# Shaping a minibinder for a bacterial Tudor domain

The surface this binder covers is a run of greasy side chains, bordered by charged groups and exposed backbone. It belongs to a bacterial hypervirulence associated protein TUDOR domain-containing protein.

Target sequence: MNIGDIVKYKNEYGETVNGTITEISSDMDSYDKMKLANGVPHYYSKKLSNFVPVKKKNINSIFLTVENSVGKNEYIFMKNVF

Starting 79-residue minibinder: SNDDDDDEGTEIGRQARKLVMLLWALDLEELSENVLRWLLRDAERIRRRVKNRDIKRYLSRKIIELRRLIAEKRRRRRQ

Every structure and outcome here is a computer prediction, with nothing measured in a lab. Each round alters the template, meaning the best design so far, and is compared with it.

## Round 1: Threonine in place of Ile55

Q: The binder's Ile55, in helix 3, rests against target Met34. What's the verdict on threonine?

A: Indifferent: no real change in predicted binding, so the template stands. Threonine only grazes target Leu36, suggesting that this contact with Met34 is dispensable.

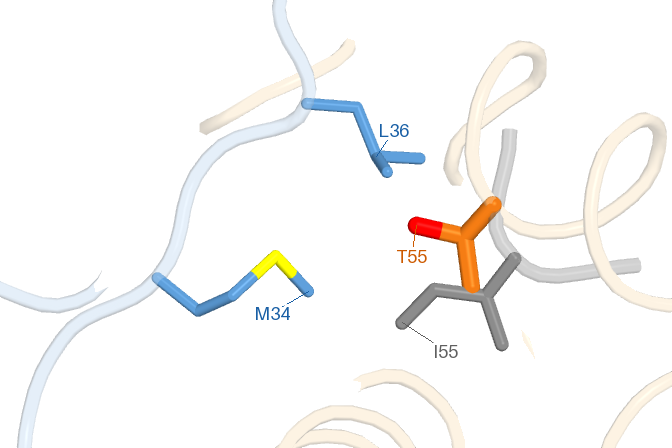
Threonine (orange) in place of Ile55 (gray), with target Met34 and Leu36 (blue). These views use one predicted model apiece and draw its polar contacts as dashes; the text follows the consensus of the predictions, so the two can differ.

## Round 2: Lysine in place of Leu31

Q: Binder loop residue Leu31 leans on target Lys79. Is a lysine variant worse at binding?

A: Yes, it is predicted to be worse, and no reliable arrangement emerges. Two neighboring positive charges may repel.

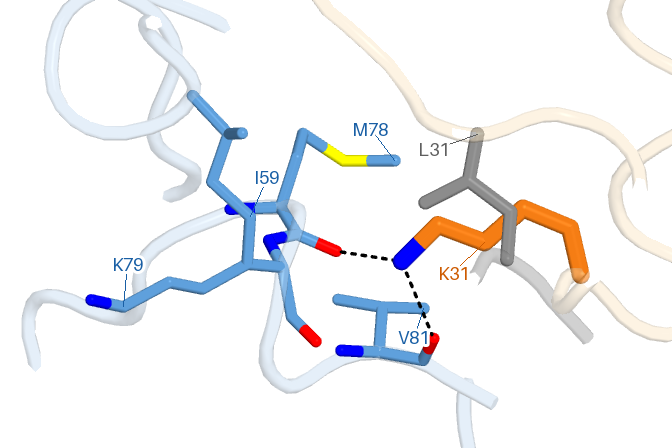
Lysine in place of Leu31, with target Met78 and Lys79.

## Round 3: Tyrosine in place of Lys18

Q: Lys18, in the binder's first helix, forms a salt bridge with target Asp29. What happens with tyrosine?

A: Binding likely goes down. Tyrosine merely brushes target Ser26 and Asp29, and its neutral ring cannot replace the charge pairing.

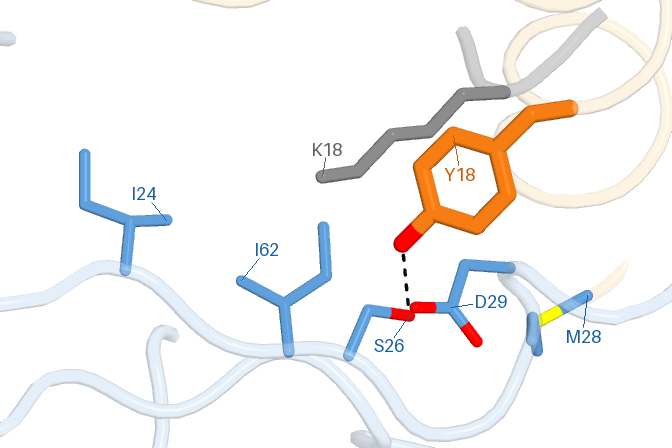
Tyrosine in place of Lys18, with target Ser26 and Asp29.

## Round 4: Asparagine in place of Arg17, arginine in place of Ala25

Q: In binder helix 1, Arg17 touches target Met34 and hydrogen-bonds to Asp32's backbone, while Ala25 bonds backbone to backbone with target Lys57 and Asn58. Does this double replacement hold on more tightly?

A: Seemingly not; the modelled grip stays similar, and neither is kept. Asn17 meets target Tyr31 and Met34. Arg25 keeps the Lys57 bond and adds contacts, including hydrogen bonds to target Ser26 and Ser61 and a salt bridge with Asp27. More contacts need not mean a better design.

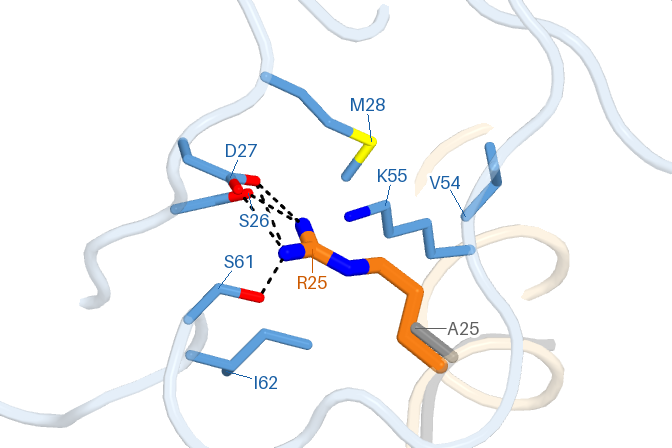
Arginine in place of Ala25, with target Ser26, Asp27 and Ser61.

## Round 5: Leucine in place of Ile55

Q: What's the verdict on leucine where binder Ile55 meets target Met34?

A: Unfavorable: weaker predicted binding. Leucine scarcely reaches target Met34 and Leu36. Threonine also loses this packing, without penalty, so the contacts don't explain the drop.

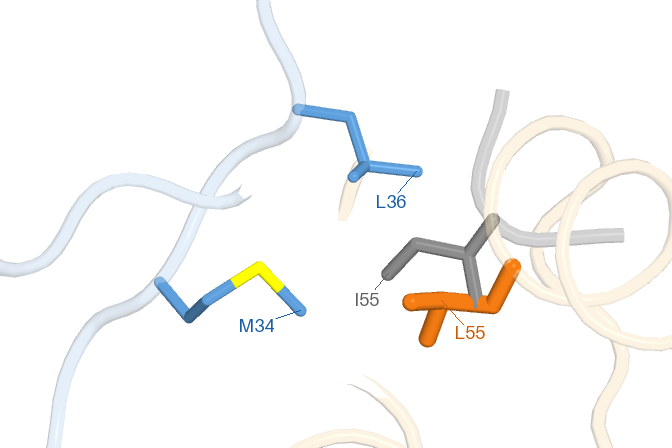
Leucine in place of Ile55, with target Met34 and Leu36.

## Round 6: Threonine in place of Arg17

Q: Binder Arg17 engages target Met34 and Asp32's backbone. Is threonine worse?

A: No, they're predicted to be comparable, and arginine stays. Threonine retains only the Met34 contact, so the hydrogen bond appears optional.

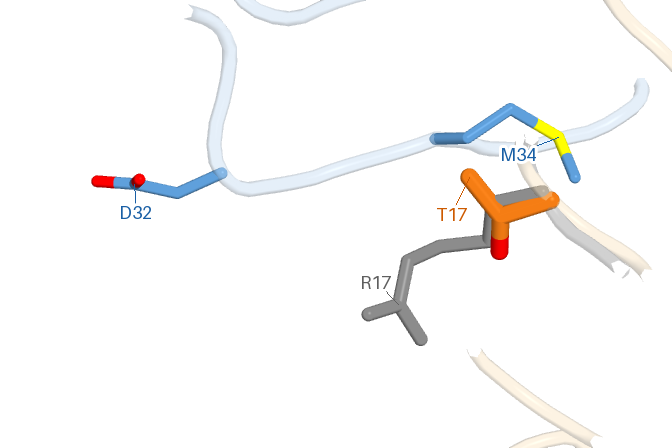
Threonine in place of Arg17, with target Asp32 and Met34.

## Round 7: Leucine in place of Tyr58

Q: Tyr58, in binder helix 3, lies against target Leu36. What happens with leucine?

A: Binding likely falls, and the model cannot place the binder with confidence. Leucine may lack the ring's reach and broad face.

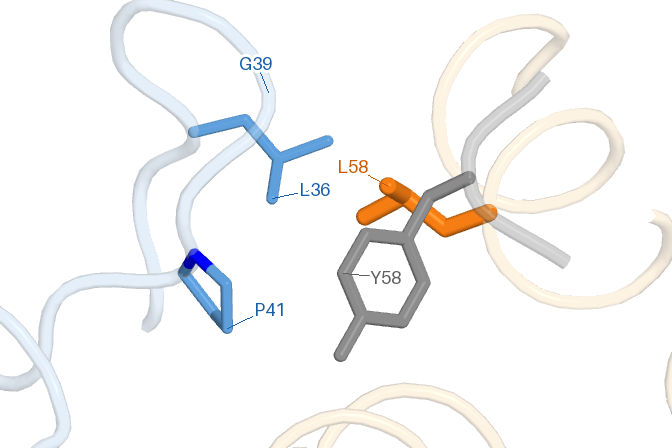
Leucine in place of Tyr58, with target Leu36 and Pro41.

## Round 8: Serine in place of Asp42

Q: Asp42, in binder helix 2, hydrogen-bonds to the backbone of target Met1. Does serine give a tighter hold?

A: Seemingly yes, by prediction, and this becomes the template. Serine makes no lasting contact. Elsewhere, binder Lys18 gains a salt bridge with target Glu23, and binder Leu22 reaches target Ile24 and Met28, while contacts with target Asn58 and Lys79 lapse. Releasing Met1 may let helix 1 settle better.

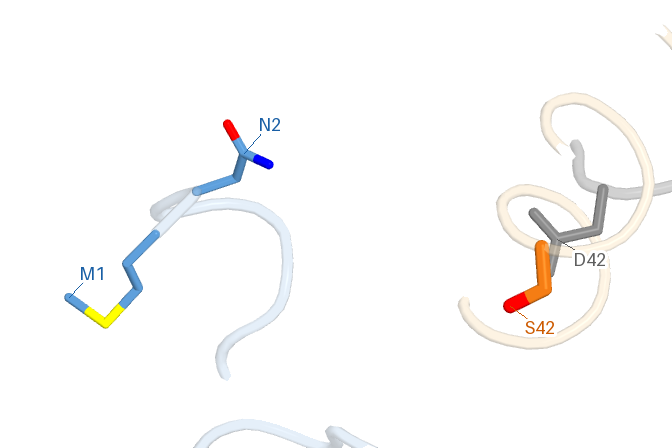
Serine in place of Asp42, with target Met1 and Asn2.

## Round 9: Proline in place of Ala25

Q: Binder Ala25 now nestles against target Met28 and Lys57, sharing a backbone hydrogen bond with the latter. What's the verdict on proline?

A: Unfavorable: binding is computed to weaken. The binder shifts, proline meets target Ile62 instead, and binder Lys18 loses both salt bridges. Proline probably distorts the helix, disrupting the backbone pairing.

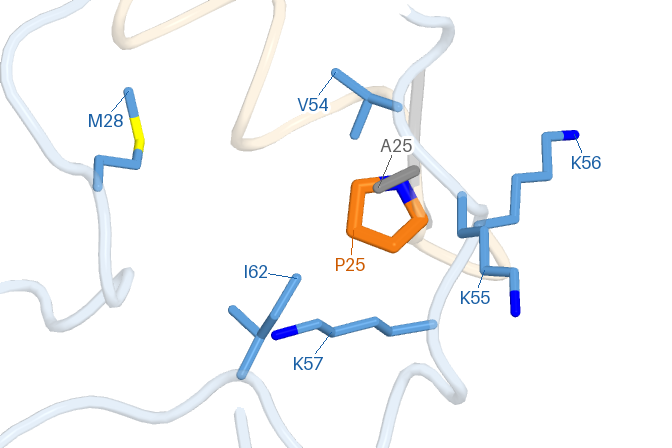
Proline in place of Ala25, with target Met28, Lys57 and Ile62.

## Round 10: Proline in place of Ala25, histidine in place of Leu39

Q: Binder Ala25 contacts target Met28 and Lys57; binder Leu39, in helix 2, contacts target Ile24. Is this double replacement worse?

A: Yes, predicted binding is far worse, with no trustworthy arrangement. The drop exceeds proline's alone, hinting that polar histidine suits greasy Ile24 poorly, though it is never tried by itself.

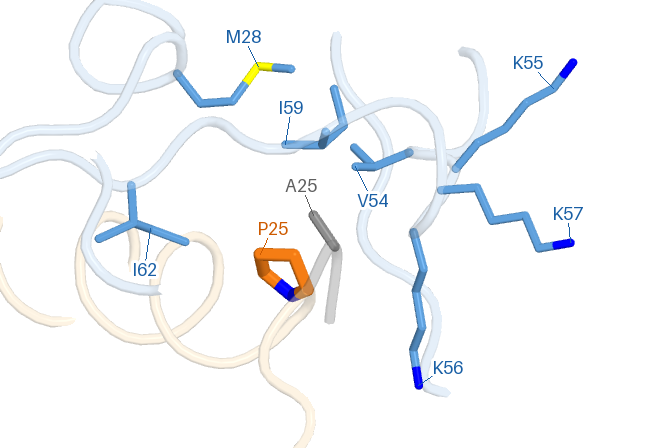
Proline in place of Ala25, with target Met28 and Lys57.

## Round 11: Isoleucine in place of Ser32

Q: Binder loop residue Ser32 touches target Phe82 and hydrogen-bonds to Val81's backbone. What happens with isoleucine?

A: Binding likely drops sharply, and the binder's placement becomes uncertain. Isoleucine has no hydroxyl for hydrogen bonding and may crowd the target's tail.

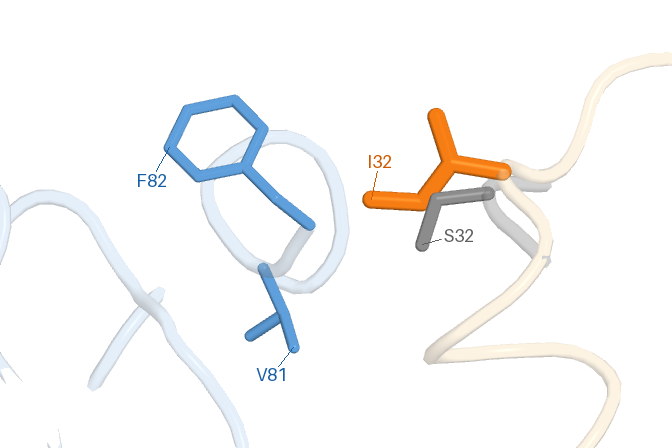
Isoleucine in place of Ser32, overlaid on the template's pose, with target Val81 and Phe82.

## Round 12: Glutamine in place of Ile55

Q: Does glutamine hold more tightly than binder Ile55, which sits against target Met34?

A: Seemingly not; the predicted grip is similar, so isoleucine remains. Glutamine still touches Met34. Like threonine, it suggests this position tolerates polarity.

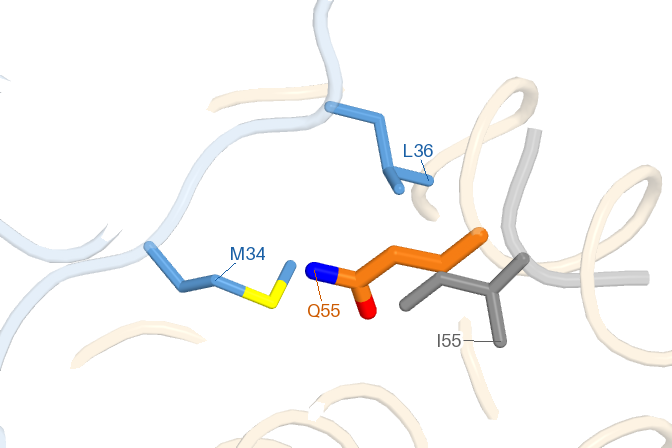
Glutamine in place of Ile55, with target Met34 and Leu36.

## Round 13: Aspartate in place of Asn34

Q: Asn34, in binder helix 2, contacts target Val7 and Phe82 and hydrogen-bonds to Phe82's backbone. What's the verdict on aspartate?

A: Unfavorable: much weaker predicted binding. The binder moves, and aspartate keeps only the packing against Phe82. Its charged side chain cannot donate a hydrogen bond and may be repelled by the target chain's terminal carboxylate.

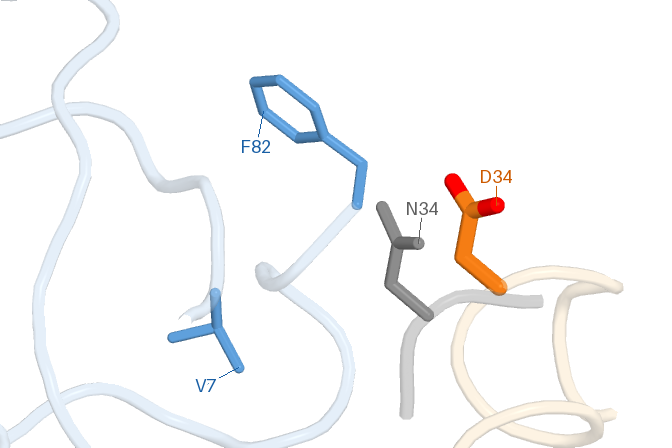
Aspartate in place of Asn34, with target Val7 and Phe82.

## Round 14: Isoleucine in place of Ala25

Q: Binder Ala25 fits against target Met28 and bonds to Lys57's backbone. Is isoleucine worse?

A: Yes, far worse in the model. It touches target Met28 and Ile62, but the Lys57 bond disappears, as does binder Trp24's backbone bond to target Lys56. Flexible arginine keeps the Lys57 bond in round 4, so branching near the backbone may matter more than size.

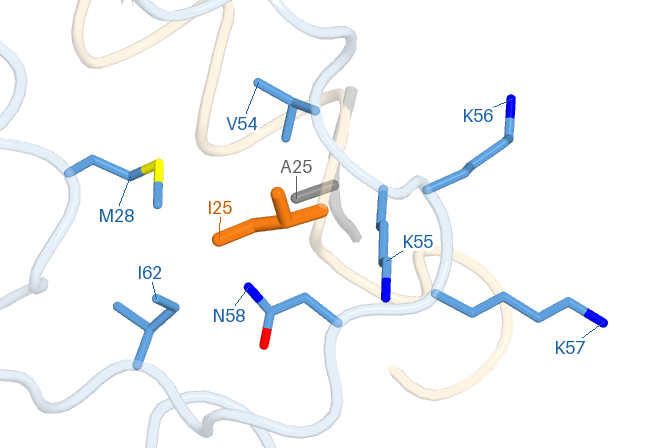
Isoleucine in place of Ala25, with target Met28, Lys57 and Ile62.

## Round 15: Phenylalanine in place of Leu39

Q: Binder Leu39 rests on target Ile24. What happens with phenylalanine?

A: Binding likely goes up, and the template takes this replacement. The partner is still Ile24, which a larger nonpolar ring may cover more fully.

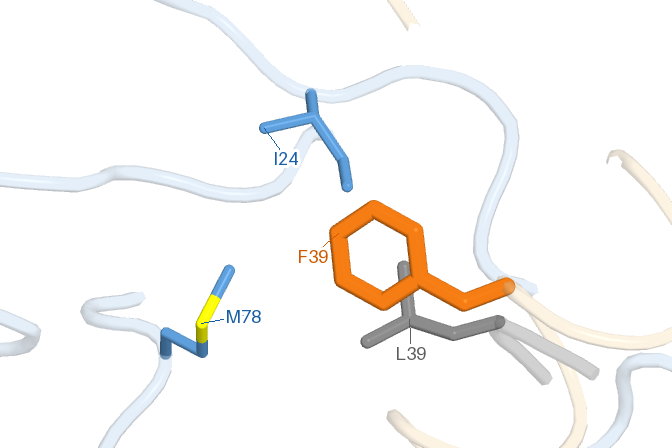
Phenylalanine in place of Leu39, with target Ile24 and Met78.

## Round 16: Leucine in place of Val35, glutamate in place of Arg49

Q: In binder helix 2, Val35 touches target Met78 and Val81, while Arg49 has no consistent partner on the target. Does this double replacement hold more tightly?

A: Seemingly yes, as modelled, and both are kept. Leu35 has the same partners, Glu49 has none, and binder Phe39 now reaches target Met78. Fuller packing is plausible, but altered charge could contribute, so neither replacement earns sole credit.

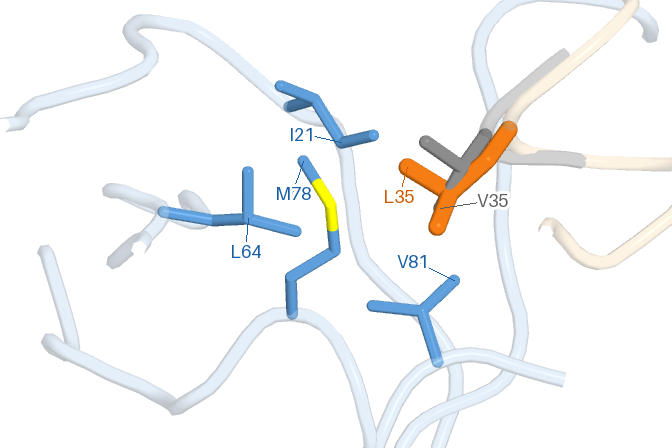
Leucine in place of Val35, with target Met78 and Val81.

## The resulting design

The best design carries Leu35, Phe39, Ser42 and Glu49. Its predicted binding is far better than the starting design's, and its interface is modelled with confidence.

Final sequence: SNDDDDDEGTEIGRQARKLVMLLWALDLEELSENLLRWFLRSAERIRREVKNRDIKRYLSRKIIELRRLIAEKRRRRRQ

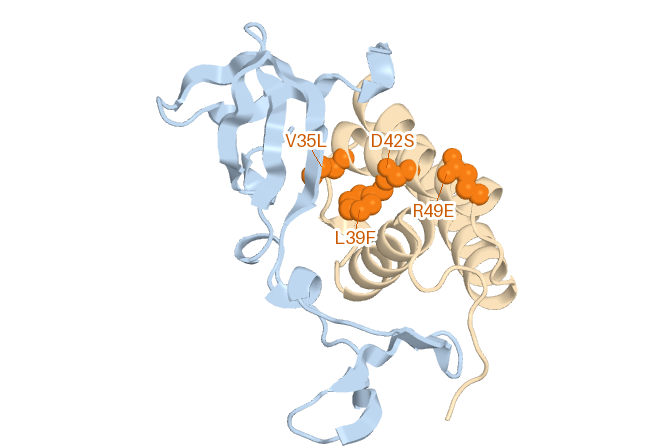
The final complex, with the target pale blue, the binder pale orange and changed side chains as orange spheres.

## What this target wants

The predictions favor a nonpolar core. Binder Val20, Met21, Leu22 and Trp24, never varied here, cover target residues including Met28, Met34, Pro41 and Val54. Binder Leu35 and aromatic Phe39 together cover target Ile24, Met78 and Val81, while binder Tyr58 supplies a ring for target Leu36.

Around that core, they favor positive binder Lys18 facing target Glu23 and Asp29, small Ala25 bonding to target Lys57's backbone, and neutral, polar Ser32 and Asn34 holding target Phe82. Serine is preferred to aspartate at binder position 42, while positions 17 and 55 accept some polar alternatives.

On the binder, the predictions argue against tyrosine at 18, proline or isoleucine at 25, lysine at 31, isoleucine at 32, aspartate at 34, leucine at 55 or 58, and possibly histidine at 39.